Client: The target is an ester cyclase from Halobacteria: MAQATPSKHKQVIERYLEAFNEQDVDALPELVTEDVLVQGLIGADGDVNGIEEYGEWWTETLSGIPDAHIELEDYFESGEKVAARWTFTGTQENDLFDIPATNRSFEITGLAIFRMEDEKIAEKRYQQDDLGMLQQLGIVEEH

The starting binder is a nanobody: DVQLVESGGGLVQPGGSLRLSCAASESKVEGVMMAWYRQGPGEQRELVAVILNNDETNYADSVKGRFTISRDNAKNMVYLLMSNLRPEDTAVYYCNRFYREPWGQGTQVTVSS

Computed backbone of the complex, before any changes:
């Protein structure tokens, strides 16, 4: 019995998450468009525009959270749009942006809508429990 | 020399109110995690209030219920509405992106004794 092959979009999304988990920033040109738009990123000064800026965000994030891991929980696609839900875990072992290392761990969930273009990610709009992450890291107070 | 300028501080009586303003000139406040901090004499700068990119807010216990952070995206402004002020609220107040250098000059709030 033949195993079903994932769609082209799903293969790109899975490889994209694997690259993040492996800290493989050099894989980005194969996975995202040169002019990729990413909205909603913690630590960013608004929208992230283009592969160079996005790669810098990956580098800074993965430096602060060397064990960062994204586990895909749900996946849906229609045409050139993808919806994905994930669990994001990590330990802030080093300075992250201007936040001194806390050496605390977090586990949060997130969801994104991706727009695909020519078998690459062209846009990612996401929501993530960033307040929960900051609370788990002890950076902001619980209420 | 900084992209964010704080204003609205002053001398106020205990129990009084002030609204601090944070004007952004070179970057948007919309969709960005913004915060107010304060630093009293001889003290470390402490976080007072934060507004997340999705407009959720969080406050230090010492000011919860008395202070409100907000933003006006059309005017590119962040505000801190302070009410029922106490002498221990006396400090220089700073607005910034969450935990980012550099810091501006701040605005002095003095609650009279």
């Amino acid at each position: 019995m033949a195993q079903a092959t994932p769609s082209k979009h799903k293969q790109v999304i899975e490889r994209y998450l694997e690259a993040f988990n492996e800290q493989d920033v050099d894989a980005l040109p194969e996975l995202v468009t040169e002019d990729v738009l990413v909205q909603g990123l913690i630590g960013a000064d608004g929208d992230v525009n283009g592969i160079e800026e996005y790669g810098e965000w990956w580098t800074e994030t993965l430096s602060g959270i060397p064990d960062a891991h994204i586990e895909l929980e749900d996946y849906f696609e229609s045409g050139e749009k993808v919806a994905a839900r994930w669990t994001f875990t990590g330990t802030q072992e080093n300075d992250l942006f201007d936040i001194p290392a806390t050496n605390r761990s977090f586990e949060i969930t997130g969801l994104a809508i991706f727009r695909m273009e020519d078998e690459k990610i062209a846009e990612k709009r996401y929501q993530q429990d960033d307040l929960g992450m900051l609370q788990q890291l002890g950076i902001v107070e619980e209420h | 020399d900084v992209q964010l300028v704080e204003s609205g501080g002053g001398l106020v009586q205990p129990g009084g109110s002030l609204r601090l303003s944070c004007a952004a000139s070179e970057s948007k406040v919309e969709g960005v995690m913004m915060a107010w901090y304060r630093q009293g004499p001889g003290e470390q700068r402490e976080l007072v209030a934060v507004i997340l990119n999705n407009d959720e807010t969080n406050y230090a216990d010492s000011v919860k219920g008395r202070f409100t952070i907000s933003r006006d995206n059309a005017k590119n402004m962040v505000y801190l509405l302070m009410s029922n002020l106490r002498p221990e609220d006396t400090a220089v107040y700073y607005c910034n992106r969450f935990y980012r250098e550099p810091w501006g000059q701040g605005t002095q709030v003095t609650v009279s004794s």

How does it sit on the target?

Consultant: Every structure and effect on binding here comes from computation rather than experiment. Numbering is sequential along each chain, not by an antibody scheme.

The binder's CDR3 sets F98 and Y99 against a hydrophobic patch formed by target I99, L134, I139 and V140. Beside them, binder R97 and R100 form salt bridges with target D45 and E60. In CDR1, M33 touches target I42 and L134. CDR2 rests on target L131 and, with the neighbouring framework, reaches E141 and H143 in the target's tail.

Client: What does N58K in CDR2 do?

Consultant: The mutant is predicted to bind worse. N58 lies against target L131 and hydrogen-bonds to target H143 and the E141 backbone. The mutant cannot be placed reliably, but lysine is probably too long to reproduce those close-range bonds.

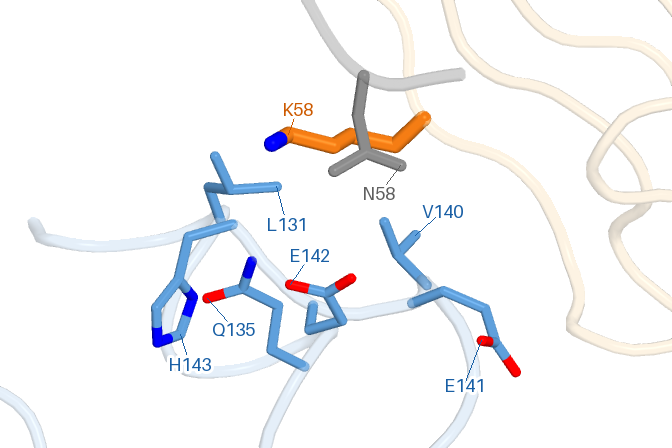
N58K near target L131, E141 and H143, with the old side chain gray, the new one orange and target residues blue. Here and below, any dashes link polar atoms that lie close in one sampled model; the discussion ignores those that don't recur across predictions.

Client: And M33W in CDR1?

Consultant: It is expected to be a weaker binder than the start. Methionine fits against target I42 and L134. Where tryptophan would settle is uncertain, though its rigid double ring may need more room than this spot offers.

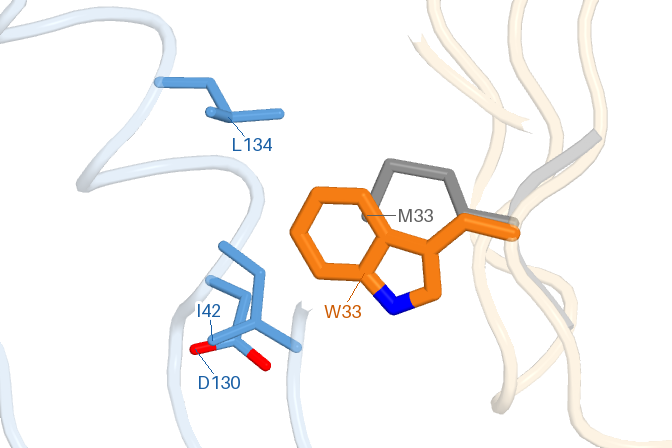
M33W with target I42, D130 and L134.

Client: What about F98V in CDR3?

Consultant: The calculation disfavors it. The phenylalanine ring spans target I99, L134, I139 and V140. No dependable structure emerges with valine, which is hydrophobic too but presumably too short to cover that patch.

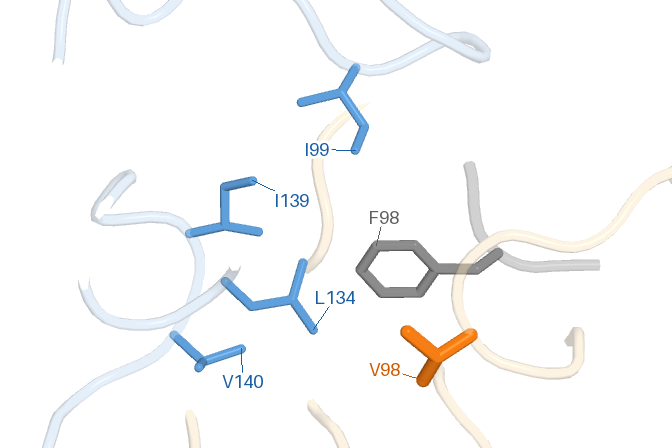
F98V among target I99, L134, I139 and V140.

Client: How does V50K in CDR2 fare?

Consultant: It is predicted to diminish binding. V50 only grazes target V140, so there is little direct contact to lose. Lysine's contacts are unresolved, but bringing a charge up to a nonpolar surface could be costly.

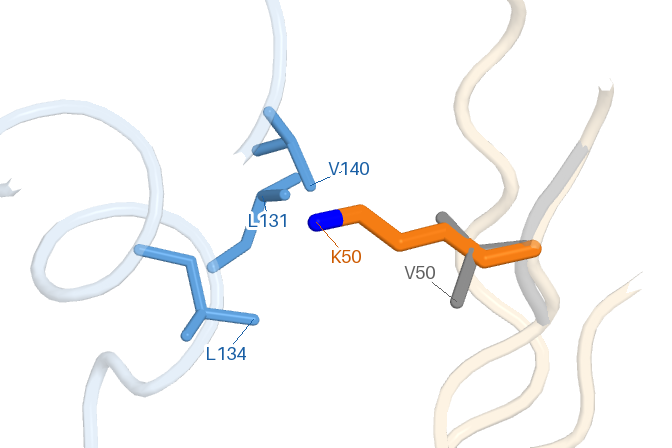
V50K laid onto the earlier design's pose, near target L131, L134 and V140.

Client: Suppose the binder takes F98Y?

Consultant: That gives a poorer predicted binder, with no trustworthy placement. Tyrosine keeps the ring and adds a hydroxyl, which may lack room or a partner among the nonpolar target residues around F98. Together with valine, this suggests that both size and polarity matter here.

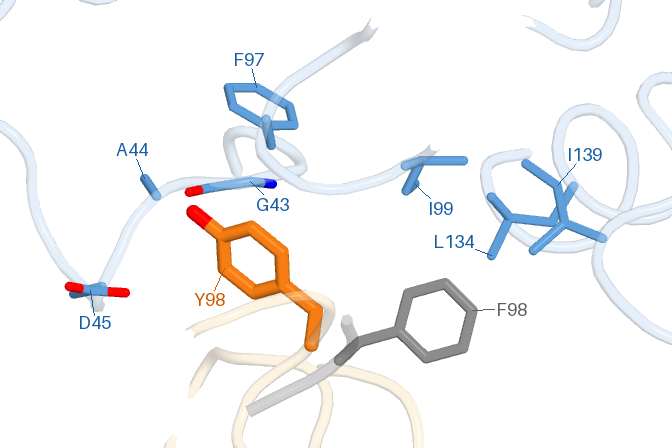
F98Y overlaid on the earlier pose, with target D45, F97, I99, L134 and I139.

Client: And next door, Y99L?

Consultant: This mutation is predicted to boost binding, and the mutant becomes the running best. Tyrosine touched target I99 and I139. Leucine keeps only the I99 contact, and binder M33 loses touch with target L134. The contacts do not explain the gain, though a smaller aliphatic side chain may fit more comfortably.

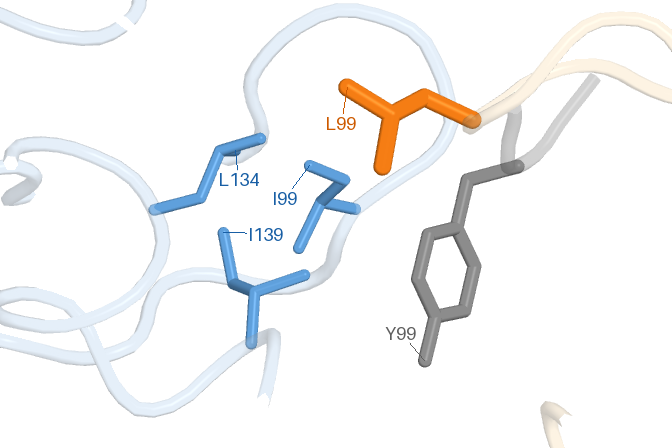
Y99L beside target I99, L134 and I139.

Client: From there, what does L99V do?

Consultant: The mutant is expected to be a much weaker binder. Leucine leans on target I99, while valine's position cannot be established. Being shorter and branched next to the backbone, it may fall short of the target or constrain the loop.

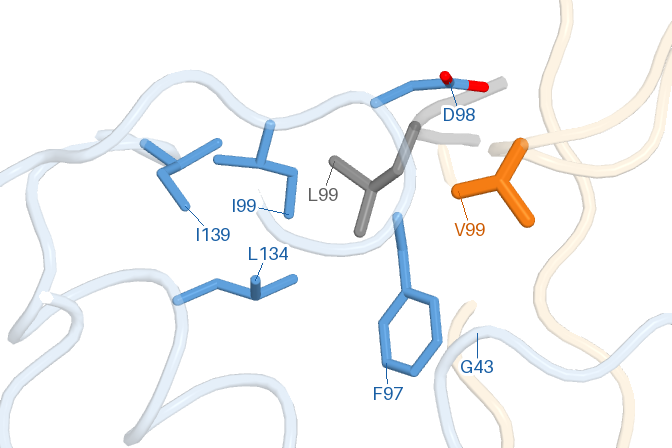
L99V with target F97, D98 and I99.

Client: What about L99Y together with E101P?

Consultant: The pair is strongly disfavored by the calculation, and its binding geometry is unclear. It gives up the leucine against target I99 and alters binder E101, whose backbone hydrogen-bonds to target D98. Restoring tyrosine undoes the earlier gain, and proline, which stiffens the backbone and has no amide hydrogen, may add to the cost.

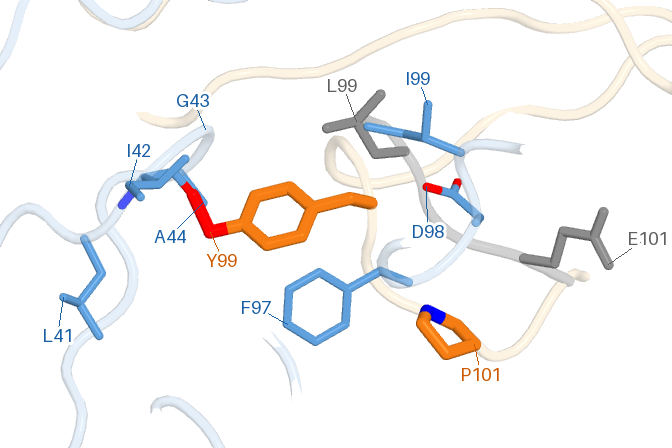
L99Y and E101P near target I42, F97, D98 and I99.

Client: How about N54T in CDR2?

Consultant: It is predicted to bind far worse. N54 merely brushes target Q127, and the mutant has no reliable model, so contacts offer no explanation. Threonine's branching might disturb the CDR2 turn.

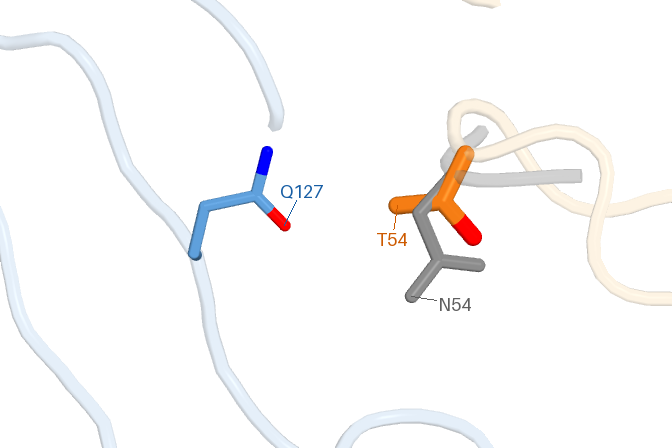
N54T beside target Q127.

Client: And N53S, in the same loop?

Consultant: Predicted binding is about unchanged, so the Y99L design remains the running best. N53 hydrogen-bonds to the backbone of target G40, whereas serine finds no lasting partner. Elsewhere, binder E101 gains contact with target D98, and binder L52 loses target D130. The hydrogen bond appears dispensable, or its loss is offset.

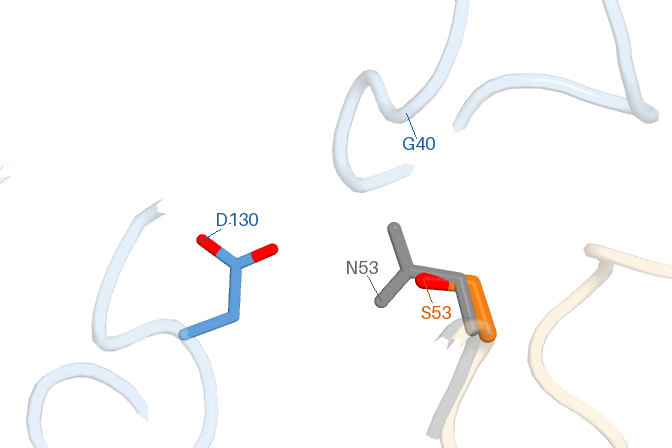
N53S with target G40 and D130.

Client: What happens with L52P plus N58G?

Consultant: The result is a far poorer predicted binder. In the running best, L52 meets target D130 and L131, while N58 meets target L131 and V140 and bonds to the E141 backbone. The new arrangement is uncertain. Proline could distort CDR2 and glycine removes a side chain, but the blame cannot be divided.

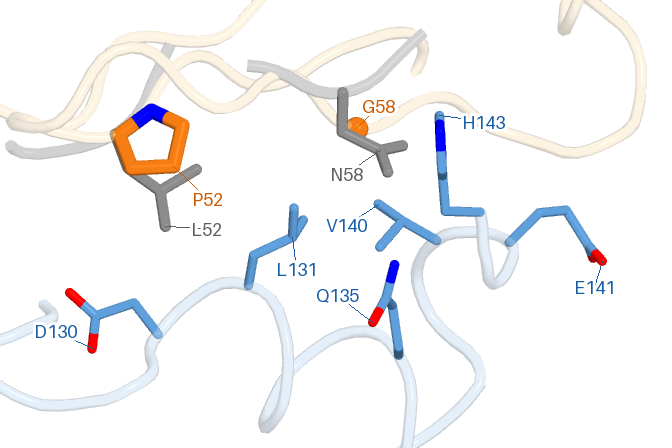
L52P and N58G near target D130, L131, V140 and E141.

Client: Back in CDR1, what does M33D do?

Consultant: It is predicted to boost binding greatly and joins Y99L in the running best. Like methionine, aspartate touches target I42, but it adds a hydrogen bond to the backbone of target G43. Binder N53, L99 and E101 also gain packing against target G40, I42 and D98 respectively, while binder L52 loses target D130. A short hydrogen-bond acceptor plausibly lets this target loop nestle closer, which would also fit tryptophan's result.

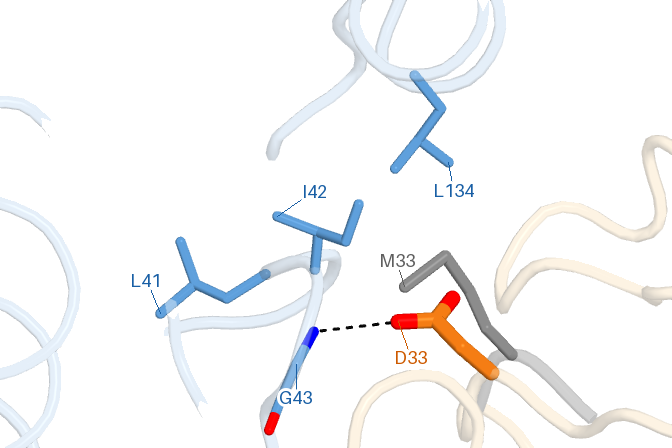
M33D beside target L41, I42, G43 and L134.

Client: And G31H combined with L99M?

Consultant: This mutant is expected to be a stronger binder, and both mutations carry forward. G31 hardly reached target G46, whereas histidine hydrogen-bonds to target Q39 and D47. Methionine keeps what leucine has by now: packing against target I42, F97 and I99, and a backbone-to-backbone bond with target D98. The histidine's new bonds are a tempting explanation, but neither mutation appears alone.

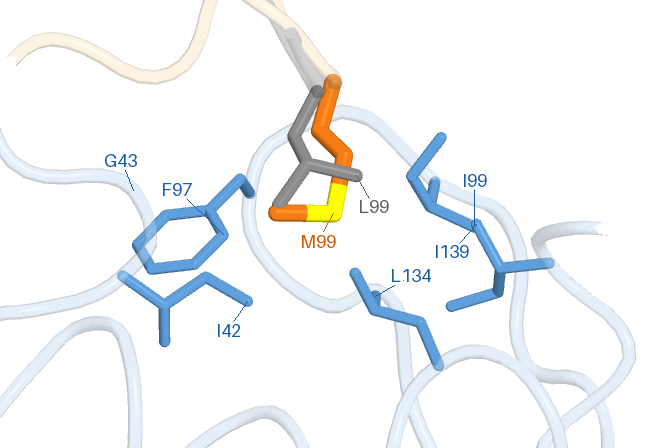
L99M with target I42, F97 and I99.

Client: What does R100N do in CDR3?

Consultant: It is predicted to diminish binding sharply. In the running best, R100 lies against target F97 and hydrogen-bonds to the backbone of target G43. Asparagine's contacts cannot be assigned, but it probably lacks the reach to do both.

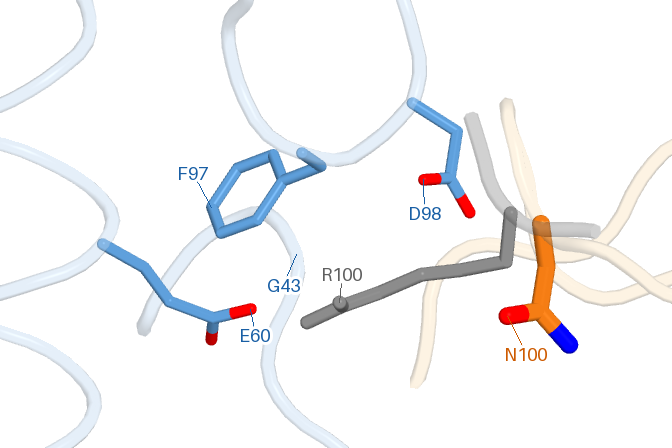
R100N laid onto the earlier pose, with target G43, E60, F97 and D98.

Client: How does M99R fare?

Consultant: The calculation heavily disfavors it. Methionine sits among target I42, F97 and I99, all nonpolar. The mutant yields no convincing complex, perhaps because arginine's charge would be poorly accommodated there.

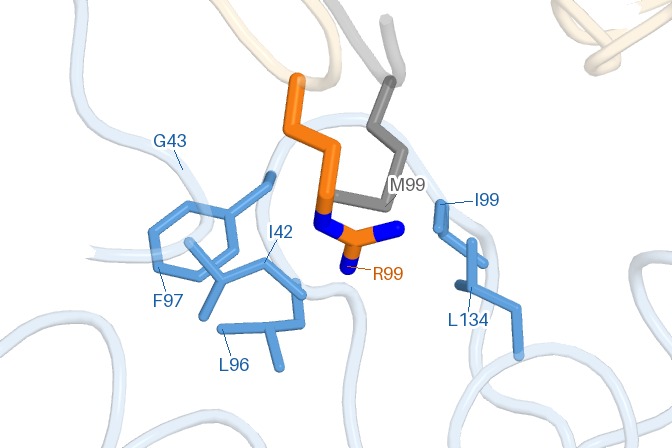
M99R among target I42, F97, I99 and L134.

Client: What about R100W with E101N?

Consultant: Together they are predicted to bind far worse. They replace the binder's arginine at target G43 and F97 and its glutamate at target D98, and what forms instead is unknown. Losing arginine may be enough, as R100N suggests, but this mutant cannot separate the effects.

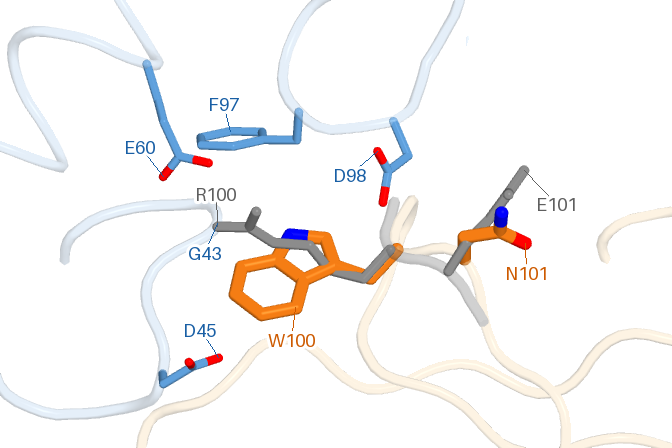
R100W and E101N overlaid on the earlier pose, near target G43, F97 and D98.

Client: And N54S in CDR2?

Consultant: The calculation is essentially indifferent, and the running best keeps N54. Its glancing contact with target Q127 gives way to no consistent contact. Since serine is tolerated, threonine's earlier penalty may reflect its branched shape, although the two mutants have different backgrounds.

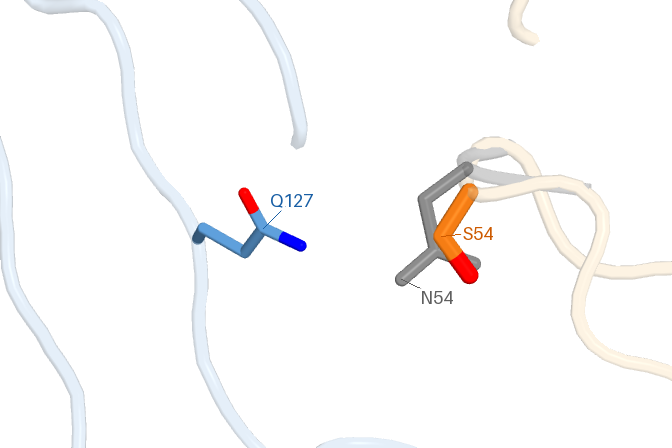
N54S beside target Q127.

Client: What do N58D and R97N do together?

Consultant: They make a much poorer predicted binder, whose placement is doubtful. N58 contacts target L131, V140 and the E141 backbone, while R97 forms a salt bridge with target D45. Aspartate could be repelled by the target's acidic tail, and asparagine cannot form that bridge. Either or both may be responsible.

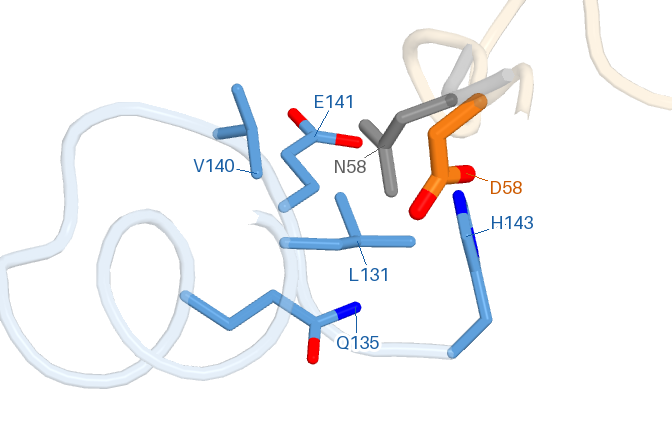
N58D laid onto the earlier pose, with target L131, V140, E141 and H143.

Client: Which design comes out best overall?

Consultant: The one carrying G31H, M33D and Y99M relative to the start. It is predicted to bind far better than the starting design, with a confidently modelled interface: DVQLVESGGGLVQPGGSLRLSCAASESKVEHVDMAWYRQGPGEQRELVAVILNNDETNYADSVKGRFTISRDNAKNMVYLLMSNLRPEDTAVYYCNRFMREPWGQGTQVTVSS

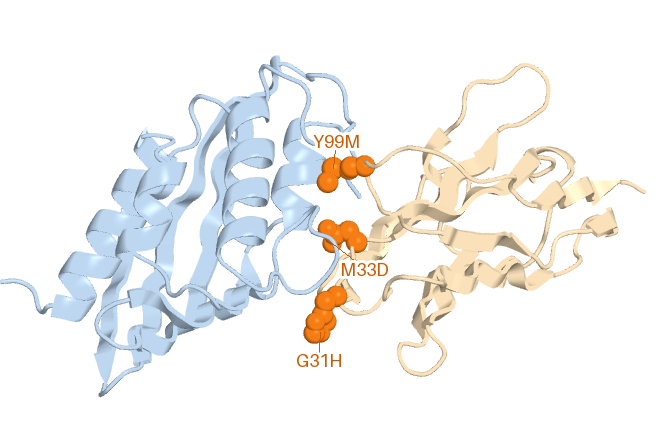
The whole final complex, with the target pale blue, the binder pale orange and the side chains of G31H, M33D and Y99M as orange spheres.

Client: So what does this target want from a binder?

Consultant: The predictions favor a hydrophobic centre with well-placed polar groups around it. At the centre, binder F98 covers target L134, I139 and V140, and is preferred to valine or tyrosine. Binder position 99 suits a flexible nonpolar side chain, leucine or methionine, against target I42, F97 and I99.

Along the target's stretch from Q39 to D47, they favor polar partners. The clearest is binder D33, bonding to the backbone of target G43. Binder R100 reaches that backbone too, and appears to need its length. Binder H31 at target Q39 and D47, and R97 at target D45, fit the pattern, though their support comes from paired mutations. Toward the target's tail, the neutral amide of binder N58 is the preferred choice among those seen.

The calculation argues against bulk at binder position 33, positive charge at 50, 58 or 99, and branching next to the backbone at 54 or 99. Prolines at 52 and 101 are suspect, but appear only in pairs. Serine at binder 53 or 54 is tolerated without predicted gain.